Designing a minibinder against a Zixibacteria aspartyl protease family protein

A tyrosine on a surface loop is the most distinctive residue of this site, offering both an aromatic ring and a hydroxyl group. It belongs to the target, an aspartyl protease family protein from a candidate division Zixibacteria bacterium. The structures and outcomes below are computed predictions, plausible but untested by experiment.

Target sequence, possibly one domain of the protein: MGQVKVKIDVVNWADMQLSAKGYIPSDKIRRLELDALVDTGAASLNLPVSVIEKLGLIKADERIIRTANGTVTRKVYAGAWVTILGRSHIFGVVELPDDCPPLIGVVVLEELDLVPNPTKETLEPNPAHGGEWTSYAY

Starting binder, 73 residues: DEDEKEDKFIRKLLRVLENMDFDGLSESDIDEVFPPKQAKKFKKAMRAARAAGSSESQKSFVIRLLLFALLSQ

Folding the sequences together gives this model.
């Protein structure tokens, strides 16, 4: 069984809203395409600090993370509009050191109704739903 | 009318960011668009950004926070 990697599109949600409302042109919307690692041991979307800075995401909170070597404090950001396999939603982001790859945690997978296949090393639409994205809250 | 107040304030925040003219933003502007409790929080953050001889990065952070709050309403 190997790693599951996926291409993701991350957009600054506030820039999207400003553009949609006519305040800025669409070419000013900050966005990046990233290769991310699916990590079912992680809860949230996690991005390196340099990526967060390029996107201009807004610090919203701090979180205490327990590790094998003690605890660390990580900054939490808001307003990442994430698209994976044509499915999009807004997420909060926990910072990572720049030597870490972007990580896709279970909150992201559950919201977008995506399931990892470690044998094929792919991320797939949930097969229990026939490949259709089911959004109950809508 | 309320939409016009928000529109005016959003455009002002964008001008402040573009021109790096943080003196152009007043506390009364914040009072016009936010409920009193929220306005008090933002005014405190704005005073902190101005009083400490803060970097342009810290000042722009407060402006972006105000924008995010307005867009989330």
């Amino acid at each position: 069984m190997g790693q599951v990697k996926v291409k993701i599109d991350v957009v600054n949600w506030a820039d999207m809203q400003l553009s949609a409302k006519g305040y800025i042109p669409s070419d000013k919307i900050r966005r990046l395409e990233l290769d991310a690692l699916v990590d079912t041991g992680a809860a949230s979307l996690n991005l390196p600090v340099s990526v967060i800075e390029k996107l201009g995401l807004i610090k919203a909170d701090e979180r205490i993370i327990r590790t094998a070597n003690g605890t660390v404090t990580r900054k939490v950001y808001a307003g990442a509009w994430v698209t994976i396999l044509g499915r999009s939603h807004i997420f909060g982001v926990v910072e990572l050191p720049d030597d870490c790859p972007p990580l896709i945690g279970v909150v992201v997978l559950e919201e977008l109704d995506l399931v990892p296949n470690p044998t094929k090393e792919t991320l797939e639409p949930n097969p229990a739903h026939g490949g259709e994205w089911t959004s109950y809250a809508y | 009318d309320e939409d016009e107040k928000e529109d005016k304030f959003i455009r002002k925040l964008l001008r402040v960011l573009e021109n790096m003219d943080f003196d152009g933003l007043s506390e009364s502007d914040i009072d016009e668009v936010f409920p009193p409790k929220q306005a008090k929080k933002f005014k405190k953050a704005m005073r902190a950004a101005r009083a400490a001889g803060s970097s342009e990065s810290q000042k722009s952070f407060v402006i972006r926070l105000l924008l995010f709050a307005l867009l989330s309403q």

The binder uses two helices. On helix 1, Asp7, Ile10, Arg11 and Leu14 surround the target's Tyr23, with Asp7 hydrogen bonding to it. On helix 4, Phe61, Arg64 and Phe68 lie against the target's strand residue Ile58, while Leu71 meets the target's helical Trp13, Ala14, Gln17, Leu18 and Lys21. Every substitution is in the binder, and each variant is compared with the parent sequence, the best design so far.

Changing phenylalanine 61 to tyrosine and leucine 71 to tryptophan gives a variant that ranks worse. It has no reliable pose. Phe61 normally rests on the target's Ile58 and Lys59, and gains only a hydroxyl, whereas tryptophan may be too bulky for the space Leu71 fills.

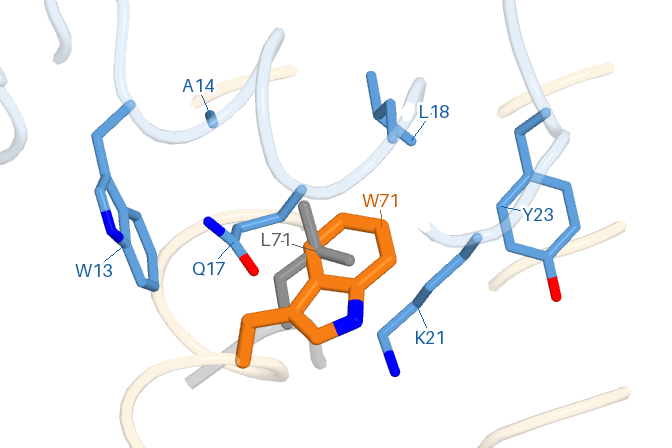
Leucine 71 to tryptophan, with the old side chain gray, the new one orange, and target residues including Trp13, Leu18 and Lys21 blue. Here and below, any dashes link polar atoms that lie close in one sampled model; the text counts only contacts that most of the models share.

Isoleucine 10 to proline, arginine 11 to asparagine, phenylalanine 68 to tyrosine and leucine 71 to lysine together score below the parent sequence. The model cannot place this binder with confidence. Proline may distort helix 1 beside the target's Tyr23, and lysine brings positive charge toward the target's Lys21.

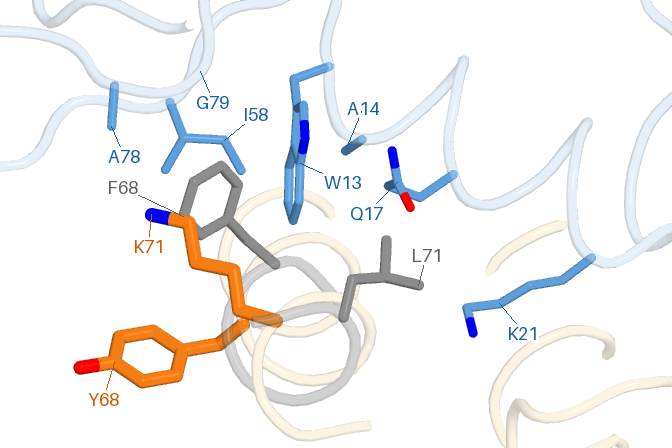
Leucine 71 to lysine and phenylalanine 68 to tyrosine, overlaid on the parent's pose near target Trp13, Lys21 and Ile58.

With aspartate 7 to glutamate, arginine 11 to glutamate, phenylalanine 61 to methionine and leucine 71 to methionine, the predicted effect is negative. The pose is uncertain. Two side chains touching the target's Tyr23 change, and flexible methionines may fit the helix 4 contacts less snugly.

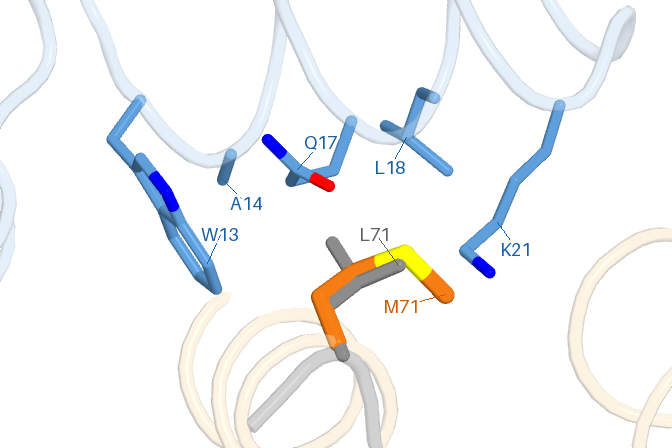
Leucine 71 to methionine, overlaid on the parent's pose near target Trp13, Gln17 and Leu18.

The pairing of aspartate 7 to lysine and isoleucine 10 to glycine is disfavored by the calculation. No dependable pose emerges. Lysine cannot accept a hydrogen bond from the target's Tyr23 as aspartate can, and glycine removes a packing side chain while probably loosening the helix.

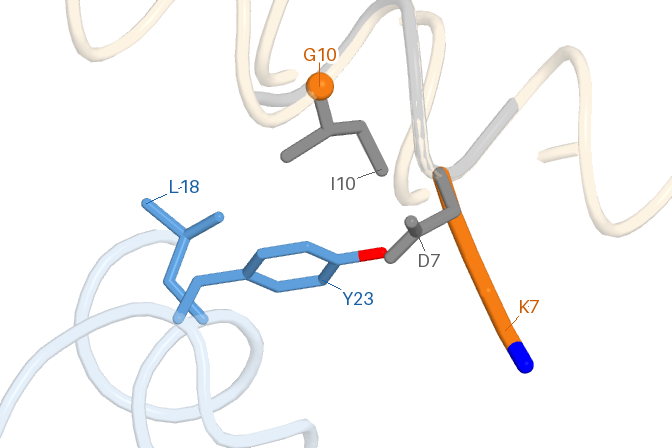
Aspartate 7 to lysine and isoleucine 10 to glycine, overlaid on the parent's pose near target Leu18 and Tyr23.

Leucine 67 to methionine with phenylalanine 68 to tyrosine ranks about level, and the parent sequence stays. Leu67 only grazes the target's Leu18, while Phe68 covers the target's Trp13, Ile58, Ala78 and Gly79. Both substitutions are conservative, but the variant's pose is too uncertain to show whether those contacts survive.

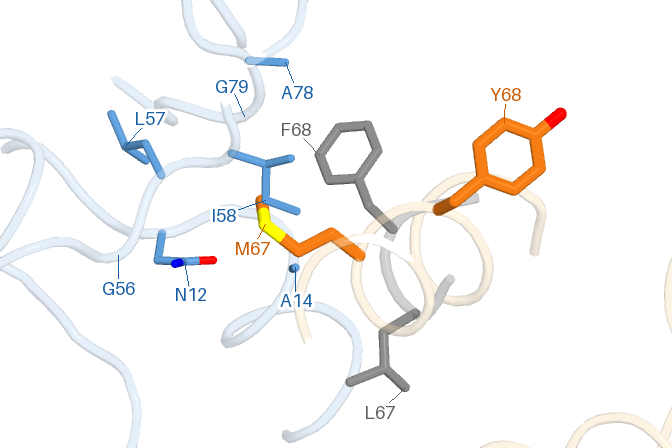
Phenylalanine 68 to tyrosine and leucine 67 to methionine, overlaid on the parent's pose near target Ala14, Ile58 and Gly79.

A variant combining aspartate 7 to histidine, arginine 64 to proline, leucine 71 to tyrosine and serine 72 to isoleucine scores below the parent sequence. Its placement is unresolved. Proline could kink helix 4 where it meets the target's Ile58, and tyrosine could crowd the space beside the target's Leu18.

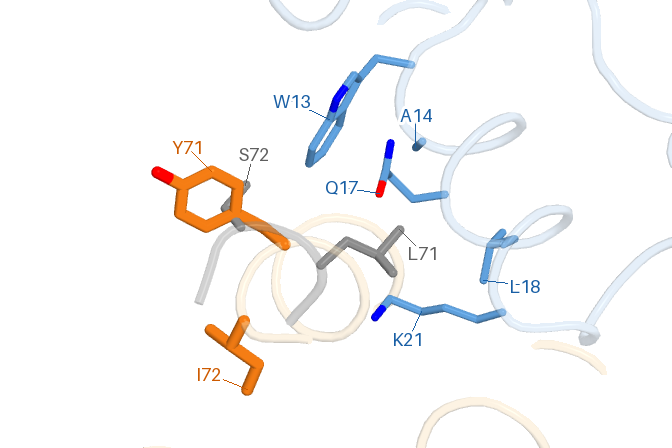
Leucine 71 to tyrosine and serine 72 to isoleucine, overlaid on the parent's pose near target Trp13, Leu18 and Lys21.

On changing leucine 17 to arginine and arginine 64 to aspartate, the modelled interface improves greatly, and this becomes the parent sequence. Arg64 sat close to the target's Arg30, positive against positive, and Asp64 forms a salt bridge with it instead. Leu17 on helix 1 had no stable contact, but Arg17 makes a salt bridge with the target's Asp15, although it also lies near Arg30. The binder's Leu14 additionally reaches the target's Ile24. Matching these charges probably explains the gain, but the share of each substitution is unknown.

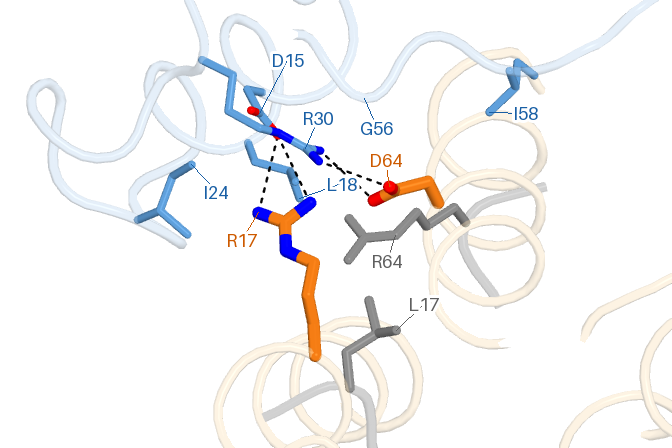
Arginine 64 to aspartate and leucine 17 to arginine, with target Asp15, Ile24 and Arg30.

Leucine 14 to glutamate with leucine 71 to isoleucine ranks far worse. The pose becomes unreliable. The binder's Leu14 nestles among the target's Leu18, Tyr23 and Ile24, a largely nonpolar setting where a carboxylate would likely lose water without gaining a counter-charge.

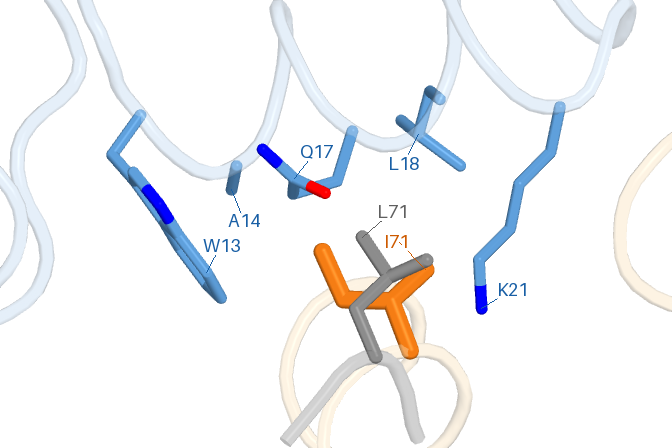
Leucine 71 to isoleucine, with target Trp13, Ala14 and Leu18.

The predicted effect of isoleucine 10 to valine and leucine 65 to tyrosine is negative. Val10 still touches the target's Tyr23, and Tyr65 lies against the target's Ile58, which Leu65 only brushed. These contacts do not explain the decline, though valine offers slightly less nonpolar surface.

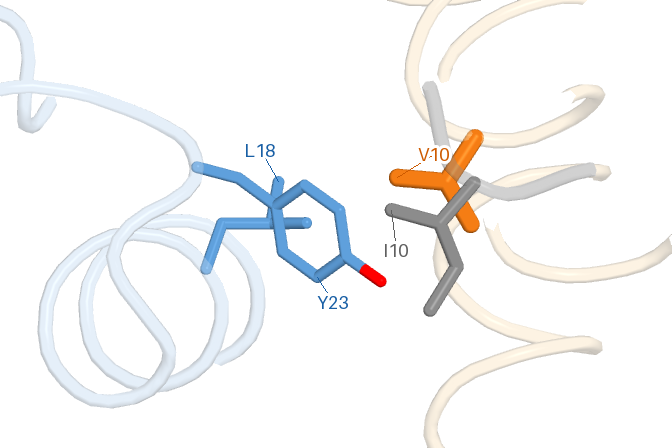
Isoleucine 10 to valine, with target Leu18 and Tyr23.

Arginine 11 to tyrosine and leucine 71 to phenylalanine score far below the parent sequence. The model finds no trustworthy arrangement. A rigid ring may not follow the target's Tyr23 as the flexible arginine does, and phenylalanine may overfill the leucine's place.

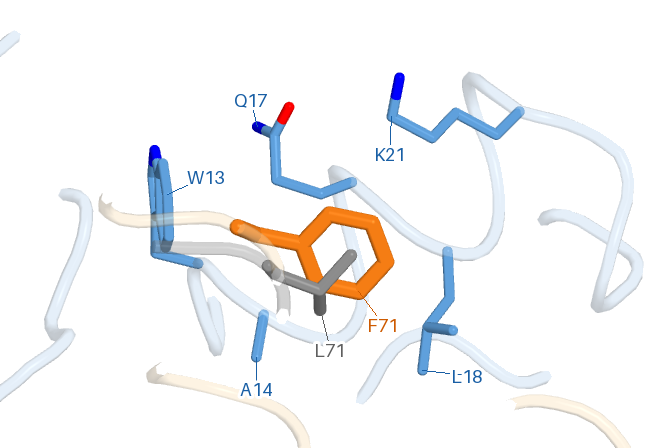
Leucine 71 to phenylalanine, with target Trp13, Gln17 and Lys21.

With arginine 17 to serine and leucine 71 to alanine, the modelled interface deteriorates sharply. The pose is again in doubt. Serine cannot form the salt bridge to the target's Asp15, and alanine would leave much of the space between the target's Trp13 and Leu18 empty.

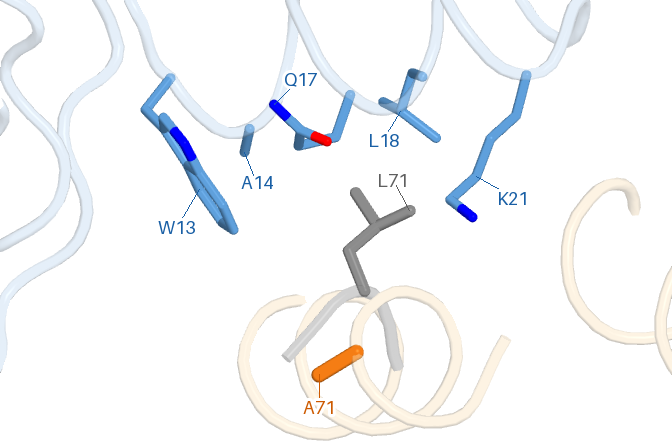
Leucine 71 to alanine, with target Trp13, Ala14 and Leu18.

Leucine 71 to isoleucine with serine 72 to tyrosine is disfavored. Ile71 keeps most of the leucine's partners but loses the target's Ala14, while Tyr72 leans on the target's Trp13, which serine hardly reached. Isoleucine branches closer to the backbone, so shape may matter here as well as size.

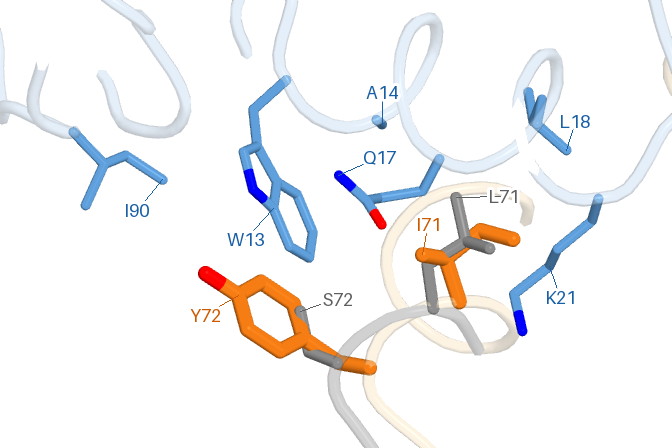
Leucine 71 to isoleucine and serine 72 to tyrosine, with target Trp13, Ala14 and Ile90.

Changing phenylalanine 61 to tryptophan and phenylalanine 68 to leucine gives a variant that ranks worse. Trp61 gains a hydrogen bond to the backbone of the target's Lys59, but Leu68 no longer reaches the target's Gly79. Both salt bridges disappear, and Asp64 settles against the target's Ile58, suggesting a shift that costs more than the new bond provides.

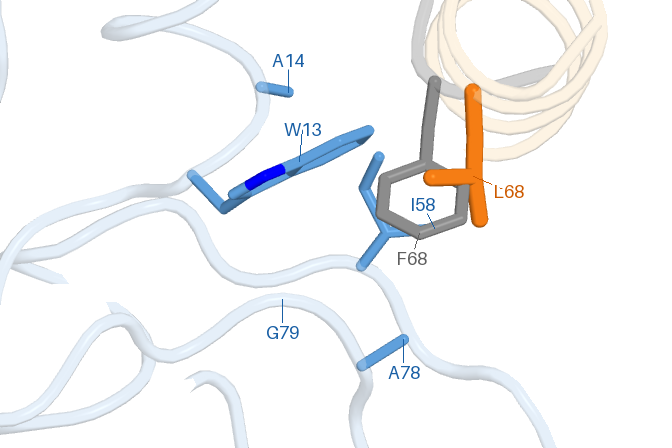
Phenylalanine 68 to leucine, with target Trp13, Ile58 and Gly79.

For aspartate 7 to serine with arginine 17 to glutamate, the predicted effect is strongly negative. Ser7 keeps the hydrogen bond to the target's Tyr23 but loses the packing. Glu17 makes no lasting contact, plausibly because the target's Asp15 repels it, and Asp64 also loses its salt bridge to the target's Arg30.

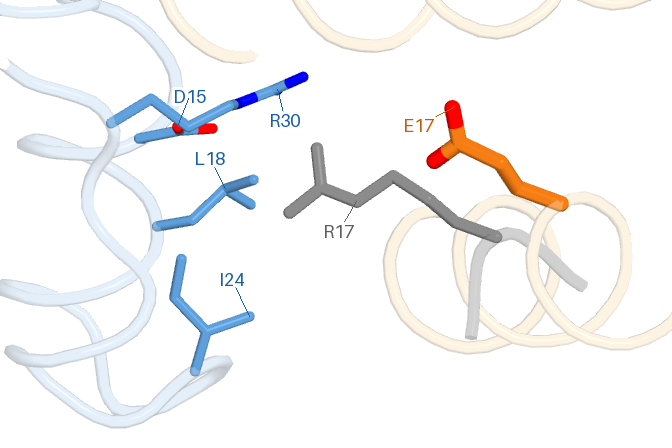
Arginine 17 to glutamate, with target Asp15 and Arg30.

Isoleucine 10 to valine with serine 72 to tryptophan scores far below the parent sequence. Val10 remains on the target's Tyr23. Trp72 contacts the target's Trp13, but the binder's Phe68 and Leu71 both lose that residue, so the large ring seems to displace its own neighbors.

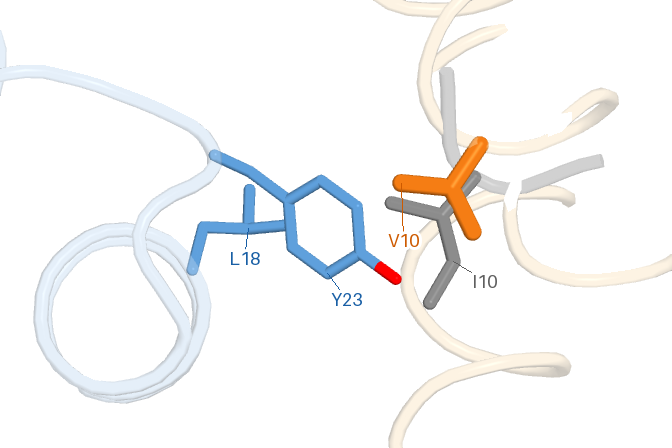
Isoleucine 10 to valine, with target Leu18 and Tyr23.

The combination of arginine 11 to phenylalanine and leucine 14 to glutamate is heavily disfavored. It yields no credible pose. Both positions normally touch the target's Tyr23, and this second steep fall with Glu14 suggests, without isolating it, that the nonpolar patch tolerates an acid poorly.

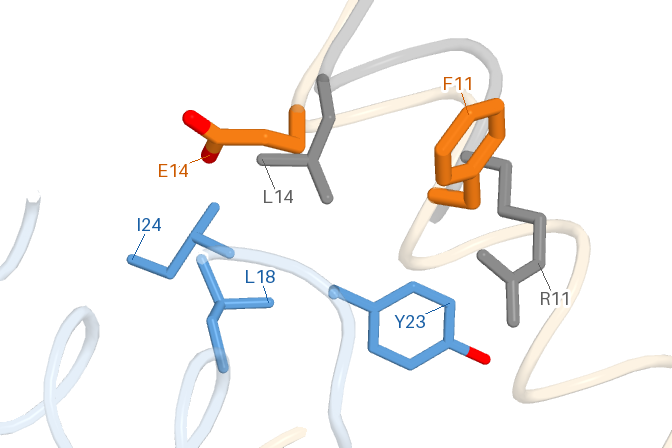
Leucine 14 to glutamate and arginine 11 to phenylalanine, with target Leu18, Tyr23 and Ile24.

Phenylalanine 9 to methionine, glutamate 32 to phenylalanine, leucine 65 to threonine and phenylalanine 68 to tyrosine together rank better, and all are carried forward. Tyr68 keeps the ring's contacts with the target's Trp13, Ile58 and Gly79, and Thr65 skims the target's Ile58 as leucine did. Positions 9 and 32, on helices 1 and 2, have no consistent target contact before or after. The contacts leave this gain unexplained.

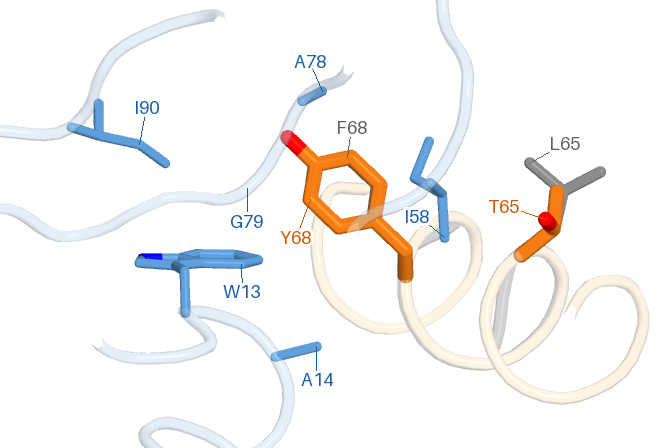
Phenylalanine 68 to tyrosine and leucine 65 to threonine, with target Trp13, Ile58 and Gly79.

Glutamate 56 to arginine with serine 72 to threonine scores above the parent sequence and replaces it. Thr72 packs against the target's Trp13, where serine made only glancing contact. Its extra methyl group may fill a gap without the bulk of isoleucine or a ring. Position 56 on helix 4 makes no stable target contact in either form, though an indirect contribution is possible.

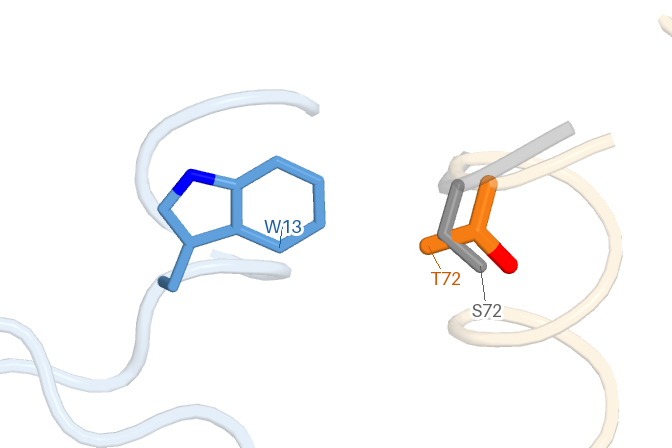
Serine 72 to threonine, with target Trp13.

With methionine 20 to glycine and leucine 67 to isoleucine, the modelled interface deteriorates. Ile67 rests on the target's Leu18 just as leucine does, and position 20, in a binder loop, stays clear of the target. The contacts offer no reason, although glycine may make the loop more flexible.

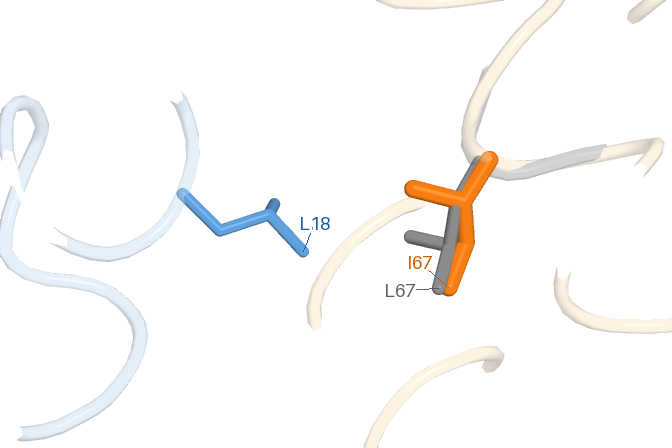
Leucine 67 to isoleucine, with target Leu18.

The best design carries Met9, Arg17, Phe32, Arg56, Asp64, Thr65, Tyr68 and Thr72. It ranks far better than the start, and its interface is predicted with confidence.

Final binder: DEDEKEDKMIRKLLRVRENMDFDGLSESDIDFVFPPKQAKKFKKAMRAARAAGSSRSQKSFVIDTLLYALLTQ

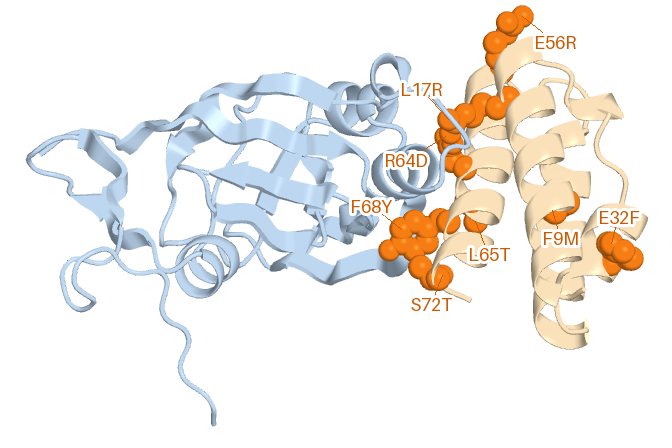
The final complex, with the target pale blue, the binder pale orange, and side chains that differ from the start as orange spheres.

The predictions favor a binder that combines close nonpolar packing with matched charges. The largest gain comes with arginine at binder position 17, facing the target's Asp15, and aspartate at 64, facing the target's Arg30. Around the target's Tyr23, they favor keeping Asp7 for its hydrogen bond, Ile10 and Arg11 for packing, and a nonpolar Leu14.

On helix 4, the favored set is Phe61 on the target's Ile58, Leu67 on its Leu18, a phenylalanine or tyrosine at 68 spanning its Trp13 and Ile58, and a small threonine at 72. Leu71 appears especially worth keeping, since every variant replacing it ranks worse, although each also contains other substitutions. The predictions argue against acids at binder positions 14 and 17, large rings at 71 and 72, and proline or glycine within the contacting helices.